User: The target is chorismate lyase from Pseudoalteromonas.

Target sequence: MQKNPISLDYQWCGVNQLKERAPLWLHNRLVEQGSLTALLKSQCEHFKVQVLEEKLITPPENIAKLLGTGVNKSLCREVLLLCDDAPHVYAQSWITDEANELGLSNVGNKPLGERLFQESDWSRGELEVCHIQCAKSQEQLSELFCSPSEPFFARRSIFTNQNAKVLVCEIFNNGIE

Starting minibinder: NEEEQKKAQELLREAMRLYQALSNKEEKREMEEEFQEILAEEDSYLAALKKVLELLKKKLAAQ

Predicted structure:
């Protein structure tokens, strides 16, 4: 299959620099320094990860520059984080070969973040956020979340363990508190 | 910078706890509007969060 992942080529900035401010209830999730998975689990009865796609592909240029991979392939993992069967988060992760060799590609239906926070060898880079207003992206996310085609808020950060890198991006459903 | 982010998270966790304690959907909507105004006015994210927390405490005390 040659379906491209949802584009992450947006204007990323610090939370305090975001022009269109996220609502208060979403700010807590956007700035969560700990495990977002643990936060979501605490807010619902049944937490589940639905894997949408997992493919070894060449990252788009903007992601390749962030990870320093050049033309090398990385594992792209797309999931939905479901709370009581409702999709709260679309997560897109890019896992370099070095990170894959540390076992991150073998998480199955488990949240990637649990592994990253359980292992003290991973350091988290700067947390960036964006307000996704592109009509095509809004359409894709609206369909995925079964929500109105309106702007979405996202966050990203890069986890590093020596040469290994993982980009984790989470896009939050705009219709669910 | 790391210390600042930790403080912001602590303030947001408390603010969310108070926000969820608001009994009225209209008050929650009002709080969201005031949050946006505070964010626009304050130069510092931490200062904004401190104001938000103060405002939430006032709203709950009035209930």
């Amino acid at each position: 299959m040659q379906k491209n992942p949802i584009s992450l080529d947006y204007q990323w900035c610090g939370v305090n620099q975001l022009k269109e401010r996220a609502p208060l209830w979403l700010h807590n999730r956007l700035v969560e320094q700990g495990s977002l998975t643990a936060l979501l689990k605490s807010q619902c009865e049944h937490f589940k990860v639905q894997v949408l796609e997992e493919k070894l592909i060449t990252p788009p240029e903007n992601i390749a520059k962030l990870l320093g991979t050049g033309v090398n392939k990385s594992l792209c993992r797309e999931v939905l984080l479901l709370c009581d069967d409702a999709p709260h988060v679309y997560a897109q992760s890019w896992i370099t070969d070095e990170a894959n060799e540390l076992g991150l590609s073998n998480v199955g239906n488990k949240p990637l973040g649990e592994r990253l926070f359980q292992e003290s060898d991973w350091s988290r880079g700067e947390l960036e956020v964006c307000h996704i207003q592109c009509a095509k992206s809004q359409e894709q996310l609206s369909e995925l979340f079964c929500s109105p085609s309106e702007p979405f808020f996202a966050r990203r950060s890069i986890f590093t363990n020596q040469n290994a890198k993982v980009l984790v991006c989470e896009i939050f459903n705009n219709g669910i508190e | 910078n790391e210390e600042e982010q930790k403080k912001a998270q602590e303030l947001l966790r408390e603010a969310m706890r108070l926000y969820q304690a608001l009994s009225n959907k209209e008050e929650k909507r009002e709080m969201e509007e005031e949050f946006q105004e505070i964010l626009a006015e304050e130069d510092s994210y931490l200062a904004a969060l401190k104001k938000v927390l103060e405002l939430l405490k006032k709203k709950l005390a009035a209930q």

Expert: All structures and binding effects discussed here are predicted by computer, not measured in a laboratory.

User: The first trial is Q9N. Binder Q9 lies against target E32 and Q33, hydrogen bonding to E32 and the Q33 backbone. Before I order it, is it predicted to hurt binding?

Expert: No, it is predicted to be essentially neutral, so the starting design remains the incumbent. The shorter N9 still touches target Q33 but loses the hydrogen bonds, and binder V52 leaves target L24. Those contacts seem to contribute little.

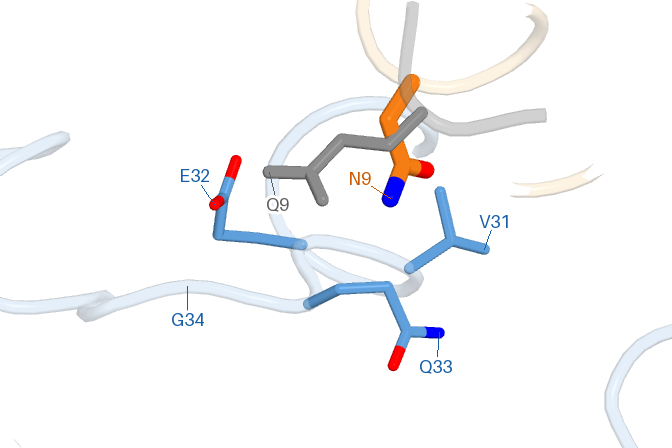
Q9N beside target E32 and Q33, with the old side chain gray, the new one orange and target residues blue. Throughout, dashed lines are the polar contacts of just the one model drawn; the text goes by what most predictions agree on, which may be fewer bonds.

User: The binder's own E32 rests on target P23 and L24 and hydrogen bonds to the backbone of L24 and W25. Tag E32P as better, worse or tie.

Expert: Worse, by a large predicted margin, with no reliable placement on the target. Proline cannot make those hydrogen bonds and probably also distorts binder helix 2.

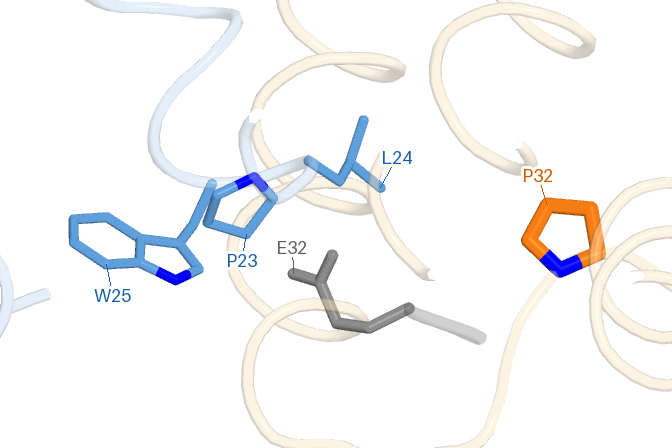
E32P laid onto the incumbent's pose, near target P23, L24 and W25.

User: In binder helix 1, L12 touches target H27 and V31, while M16 touches target W25 and N28. Will L12Y+M16I let the binder engage more strongly?

Expert: No, far less strongly in the prediction, and the binding mode becomes uncertain. Tyrosine may be too bulky, or branched isoleucine may fit less well than flexible methionine; the trial cannot separate them.

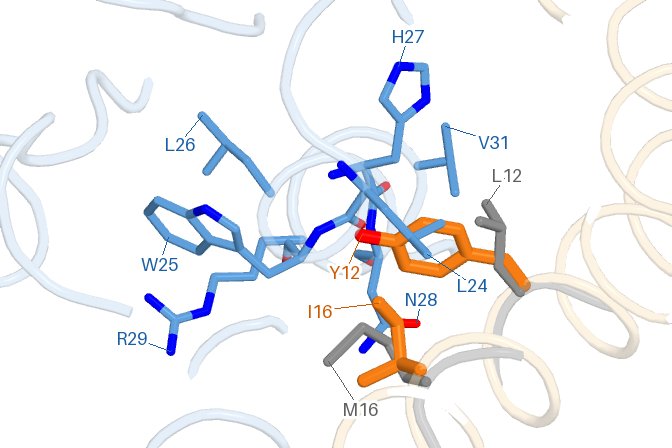
L12Y+M16I laid onto the incumbent's pose, near target W25, H27, N28 and V31.

User: Binder F35 covers target P23, L24 and H27. Binder Y45 contacts target V15, N16 and H27, hydrogen bonding to the histidine. Should I expect F35Q+Y45T to hurt binding?

Expert: Yes, predicted binding suffers badly, and no dependable complex emerges. Replacing both aromatic rings with smaller polar groups likely strips away packing from helices 2 and 3.

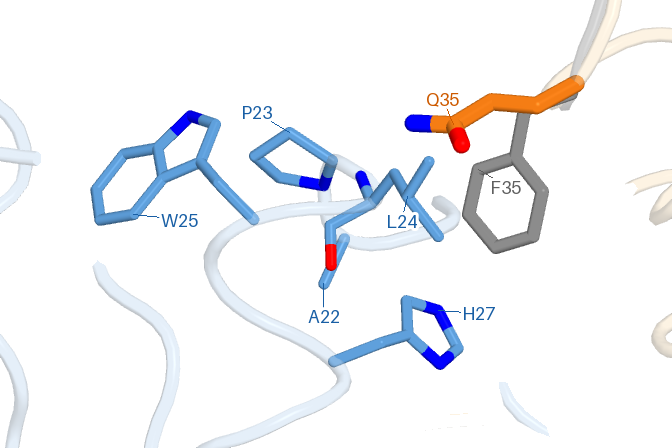
F35Q laid onto the incumbent's pose, near target P23, L24 and H27.

User: E32R replaces the binder glutamate that meets the backbone of target L24 and W25. Is it better, worse or a tie?

Expert: Worse, as computed, with no trustworthy pose. Target L24 and W25 begin a helix, where exposed backbone NH groups welcome a carboxylate. Positively charged arginine is probably a poor partner for them.

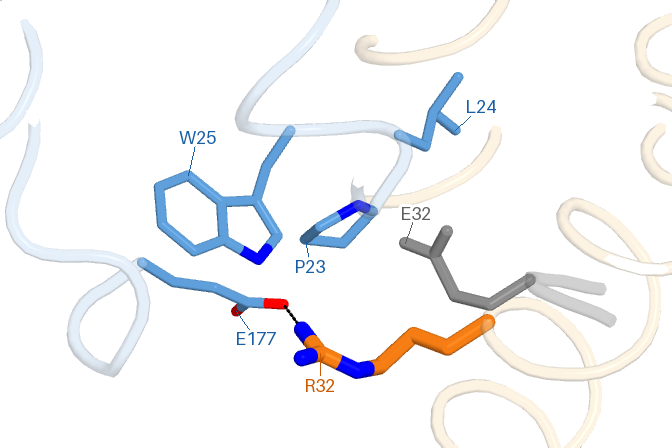
E32R with target P23, L24, W25 and E177.

User: Binder R13 forms a salt bridge with target E32, and binder L39 grazes target H27. Binder M16 and E32 both meet target W25. Will R13Q+M16N+E32K+L39E strengthen engagement?

Expert: No, it is expected to be much weaker, and the binder's position is unresolved. Losing the salt bridge, making hydrophobic positions polar and reversing the charge at binder position 32 could each contribute.

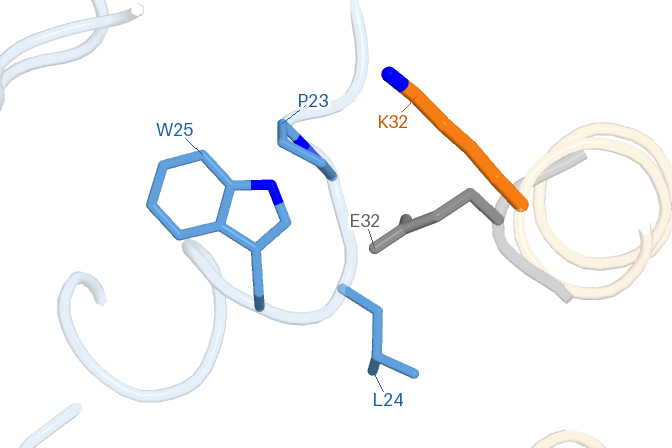
E32K laid onto the incumbent's pose, near target P23, L24 and W25.

User: Binder S44 sits in the loop before helix 3 and makes no lasting target contact. Before S44T goes on the order sheet, does it hurt predicted binding?

Expert: No, it is predicted to help greatly, and this variant becomes the incumbent. T44 makes no lasting contact either, but binder Q5 now touches target L127 and hydrogen bonds to its backbone, while binder V52 leaves target L24. Threonine may adjust the loop and so the binder's seating, though local contacts do not explain the gain.

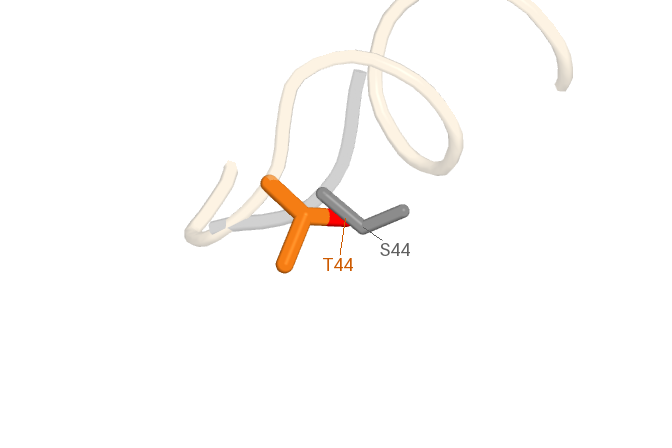
S44T, with no target residue close enough to draw.

User: Binder M16 now touches target L24, W25 and N28, and binder E32 bonds to the target L24 backbone. Binder Q36 meets target R21 and bonds to the A22 backbone, while binder loop residue S23 has no stable partner. Tag M16V+S23L+E32D+Q36A as better, worse or tie.

Expert: Worse, and by a lot in the prediction, which yields no clear docking arrangement. Shortening several interface side chains at once may leave gaps, but no single mutation can be blamed.

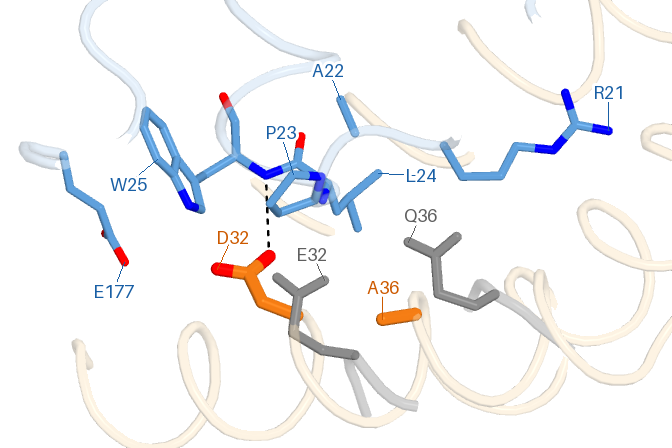
E32D+Q36A with target R21, A22, P23, L24 and W25.

User: Binder Q5, in helix 1, lies against target L127 and hydrogen bonds to its backbone. Will Q5E make the binder engage more strongly?

Expert: No, much less strongly, as modelled. E5 loses target L127 and only brushes N16, suggesting a shifted pose. Glutamate adds a charge and lacks glutamine's side-chain hydrogen bond donor, which may be costly in this particular sequence.

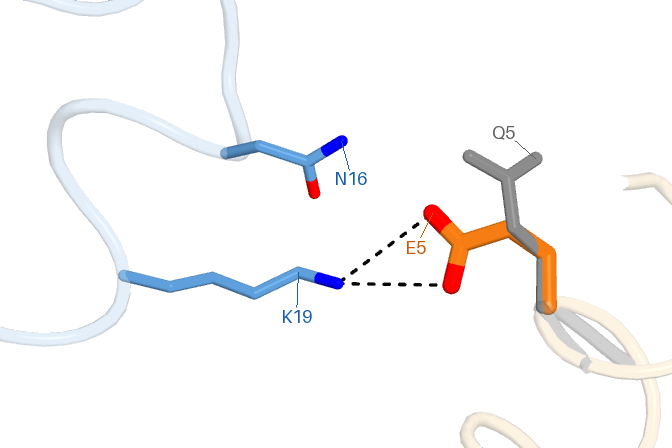
Q5E near target N16 and K19, with the old binder laid onto the new pose.

User: Binder L12 nestles against target H27, N28 and V31. Before I order L12V, is it expected to hurt binding?

Expert: Yes, computed binding suffers greatly. V12 touches the same residues, so the contacts alone do not explain the drop. The shorter side chain may fill the space less snugly as the incumbent is seated.

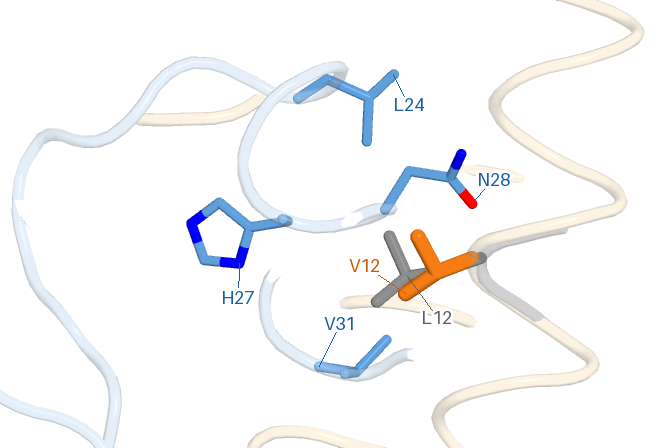
L12V with target L24, H27, N28 and V31.

User: Binder Q36, in helix 2, leans on target R21 and hydrogen bonds to the A22 backbone. Which tag fits Q36A alone: better, worse or tie?

Expert: Worse, according to the prediction. A36 still touches target R21, but a methyl group cannot make the hydrogen bond, which plausibly accounts for the cost in this background.

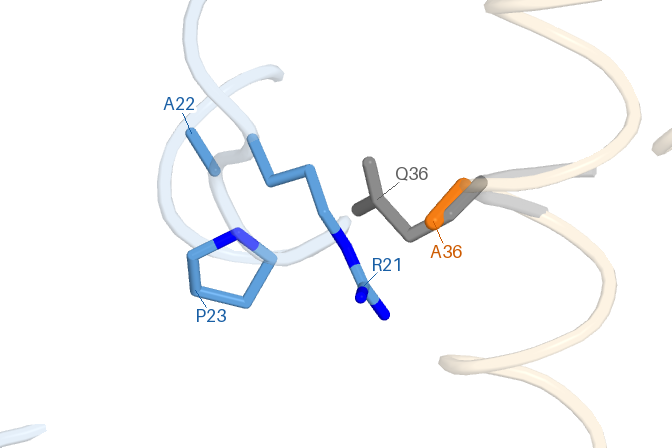
Q36A with target R21, A22 and P23.

User: M16V+E32D shortens the binder methionine on target L24, W25 and N28, and the binder glutamate on target P23 and L24. Will it engage more strongly?

Expert: No, predicted engagement is far weaker, with no well-defined complex. Valine reaches less far and favors helices less than methionine, while aspartate may fall short of the target backbone. Either could matter. The incumbent still carries only S44T.

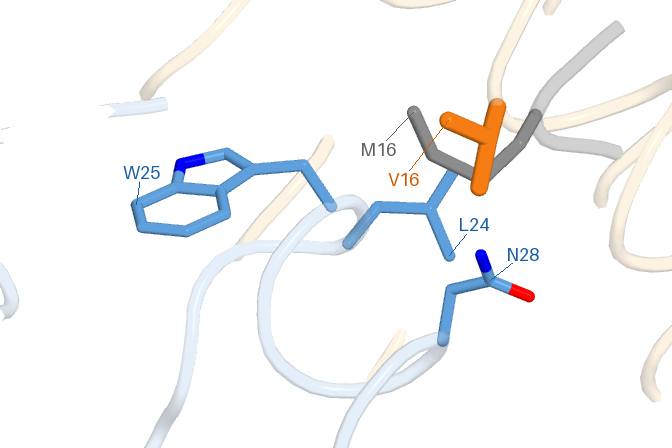
M16V with target L24, W25 and N28.

User: Next is Q5E+L12V+E32D+Q36A. In that order, the old binder residues contact target L127, the H27/N28/V31 patch, P23/L24 and R21/A22. Is the combination predicted to hurt binding?

Expert: No, it actually helps in the prediction, and all four mutations enter the incumbent. E5 touches target V15 and L127 and bonds to the L127 backbone. V12 keeps its patch, A36 stays on target R21, and D32 has no persistent contact.

Elsewhere, binder E4, A15 and L39 gain target N16, L24 and K19 respectively, while binder F35 leaves target P23. Since Q5E, L12V and Q36A each lose alone, the shorter side chains may together allow a seating that no single change permits.

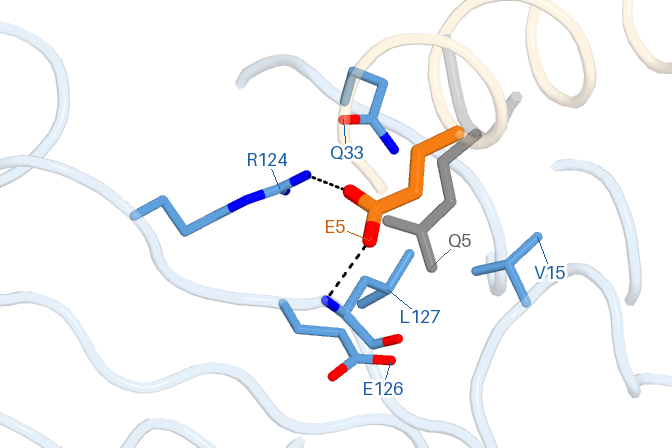
Q5E with target V15, R124, E126 and L127.

User: In binder helix 1, E2 has no regular target partner and Y19 rests on target L24. Tag E2K+Y19Q as better, worse or tie.

Expert: Better, as predicted, and both mutations carry forward. K2 hydrogen bonds to the backbone of target R124 and lies against E126, while Q19 keeps target L24. Binder E4 gains a hydrogen bond to target N16, and binder E5 and D32 reach target E126 and P23 respectively. Binder Q9 loses its packing against target E32 and its bond to the Q33 backbone. Lysine plausibly suits the acidic target E126 better than glutamate does, but neither mutation is tested alone.

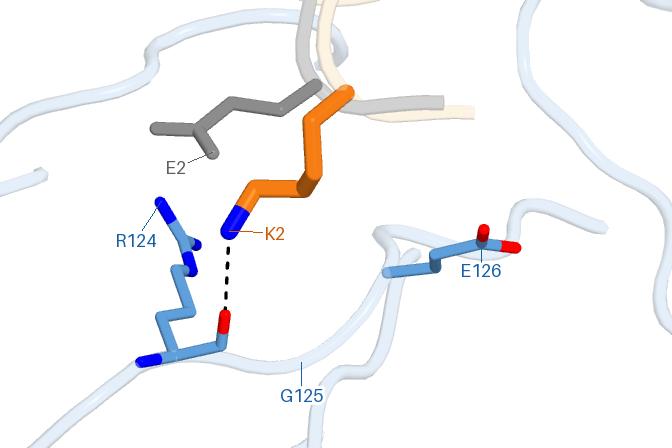
E2K with target R124, G125 and E126.

User: Binder E4 hydrogen bonds to target N16. Binder L39 contacts target L18 and K19, bonding to K19 through its own backbone. Binder N1 and D43 just skim target E126 and K19 respectively. Will N1M+E4D+L39T+D43N tighten engagement?

Expert: No, it is computed to be far weaker. D4 touches target N16 without the hydrogen bond, T39 only grazes target K19 and E20, and M1 and N43 stay marginal. Binder E33 loses its salt bridge to target R21 and binder Y45 leaves target V31, although binder K2 gains a bond to the target G125 backbone. Reduced reach at positions 4 and 39 is a plausible cause, though neither is isolated.

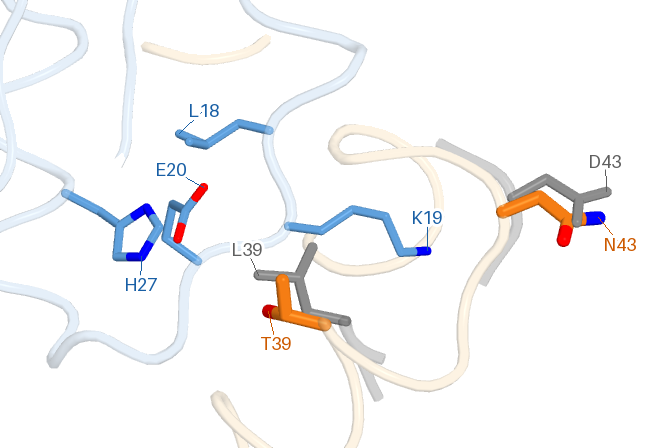
L39T+D43N with target L18, K19, E20 and H27.

User: Binder K2 bonds to the backbone of target R124 and touches E126. Before I order K2Y, should I expect it to hurt binding?

Expert: No, the predicted effect is essentially neutral, and the incumbent stays. Y2 holds no consistent contact, and binder E5 loses target E126. The lysine's contacts therefore look dispensable, so the earlier gain may owe more to removing E2, or to Y19Q.

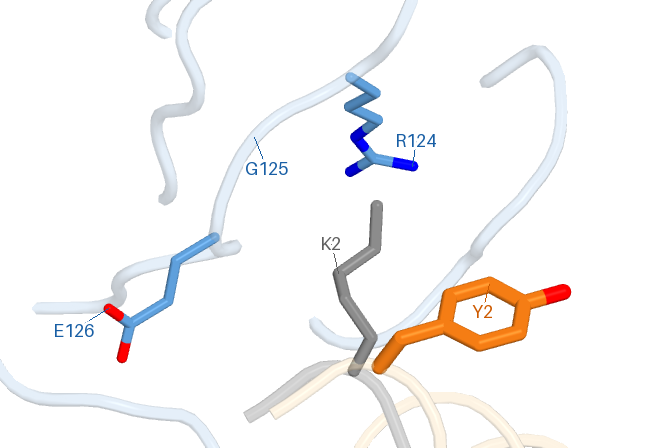
K2Y with target R124, G125 and E126.

User: Which design is best overall?

Expert: It is E2K+Q5E+L12V+Y19Q+E32D+Q36A+S44T, predicted to bind far better than the starting design, with a confidently modelled interface.

Final sequence: NKEEEKKAQELVREAMRLQQALSNKEEKREMDEEFAEILAEEDTYLAALKKVLELLKKKLAAQ

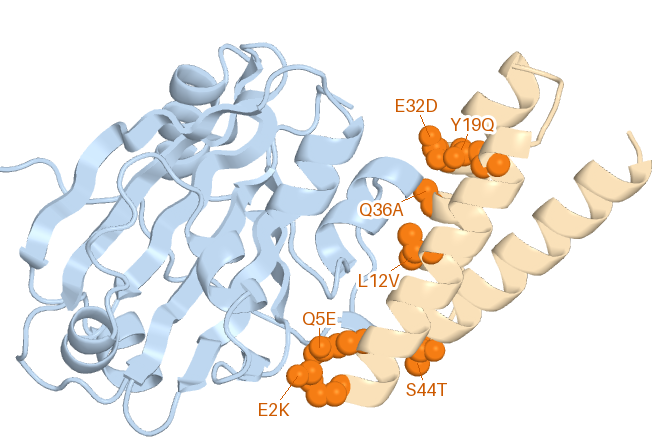
The whole final complex, with the target pale blue, the binder pale orange and side chains that differ from the start as orange spheres.

User: What does this target want from a binder?

Expert: The predictions favor hydrophobic cover over the target helix bearing L24, W25, H27, N28 and V31, supplied by binder V12, A15, M16, F35 and Y45. They support keeping a long, flexible side chain at 16 and aromatics at 35 and 45, although those positions change only alongside others.

Around that core, the favored design has an acid at binder position 32 facing the target L24 backbone, and salt bridges from binder R13 and E33 to target E32 and R21. Binder L39 provides a hydrophobic side chain against target L18 and K19. Binder E4, T44, Y45 and L46 gather around target N16, and binder E5 reaches target L127. Threonine at 44 is the only single mutation with a predicted gain, while binder positions 2 and 9 each tolerate a substitution.

The predictions argue against proline or a positive charge at binder position 32, and against variants that shorten 4 and 39 together. They favor E5, V12 and A36 as a set with D32, and disfavor introducing any of those three alone.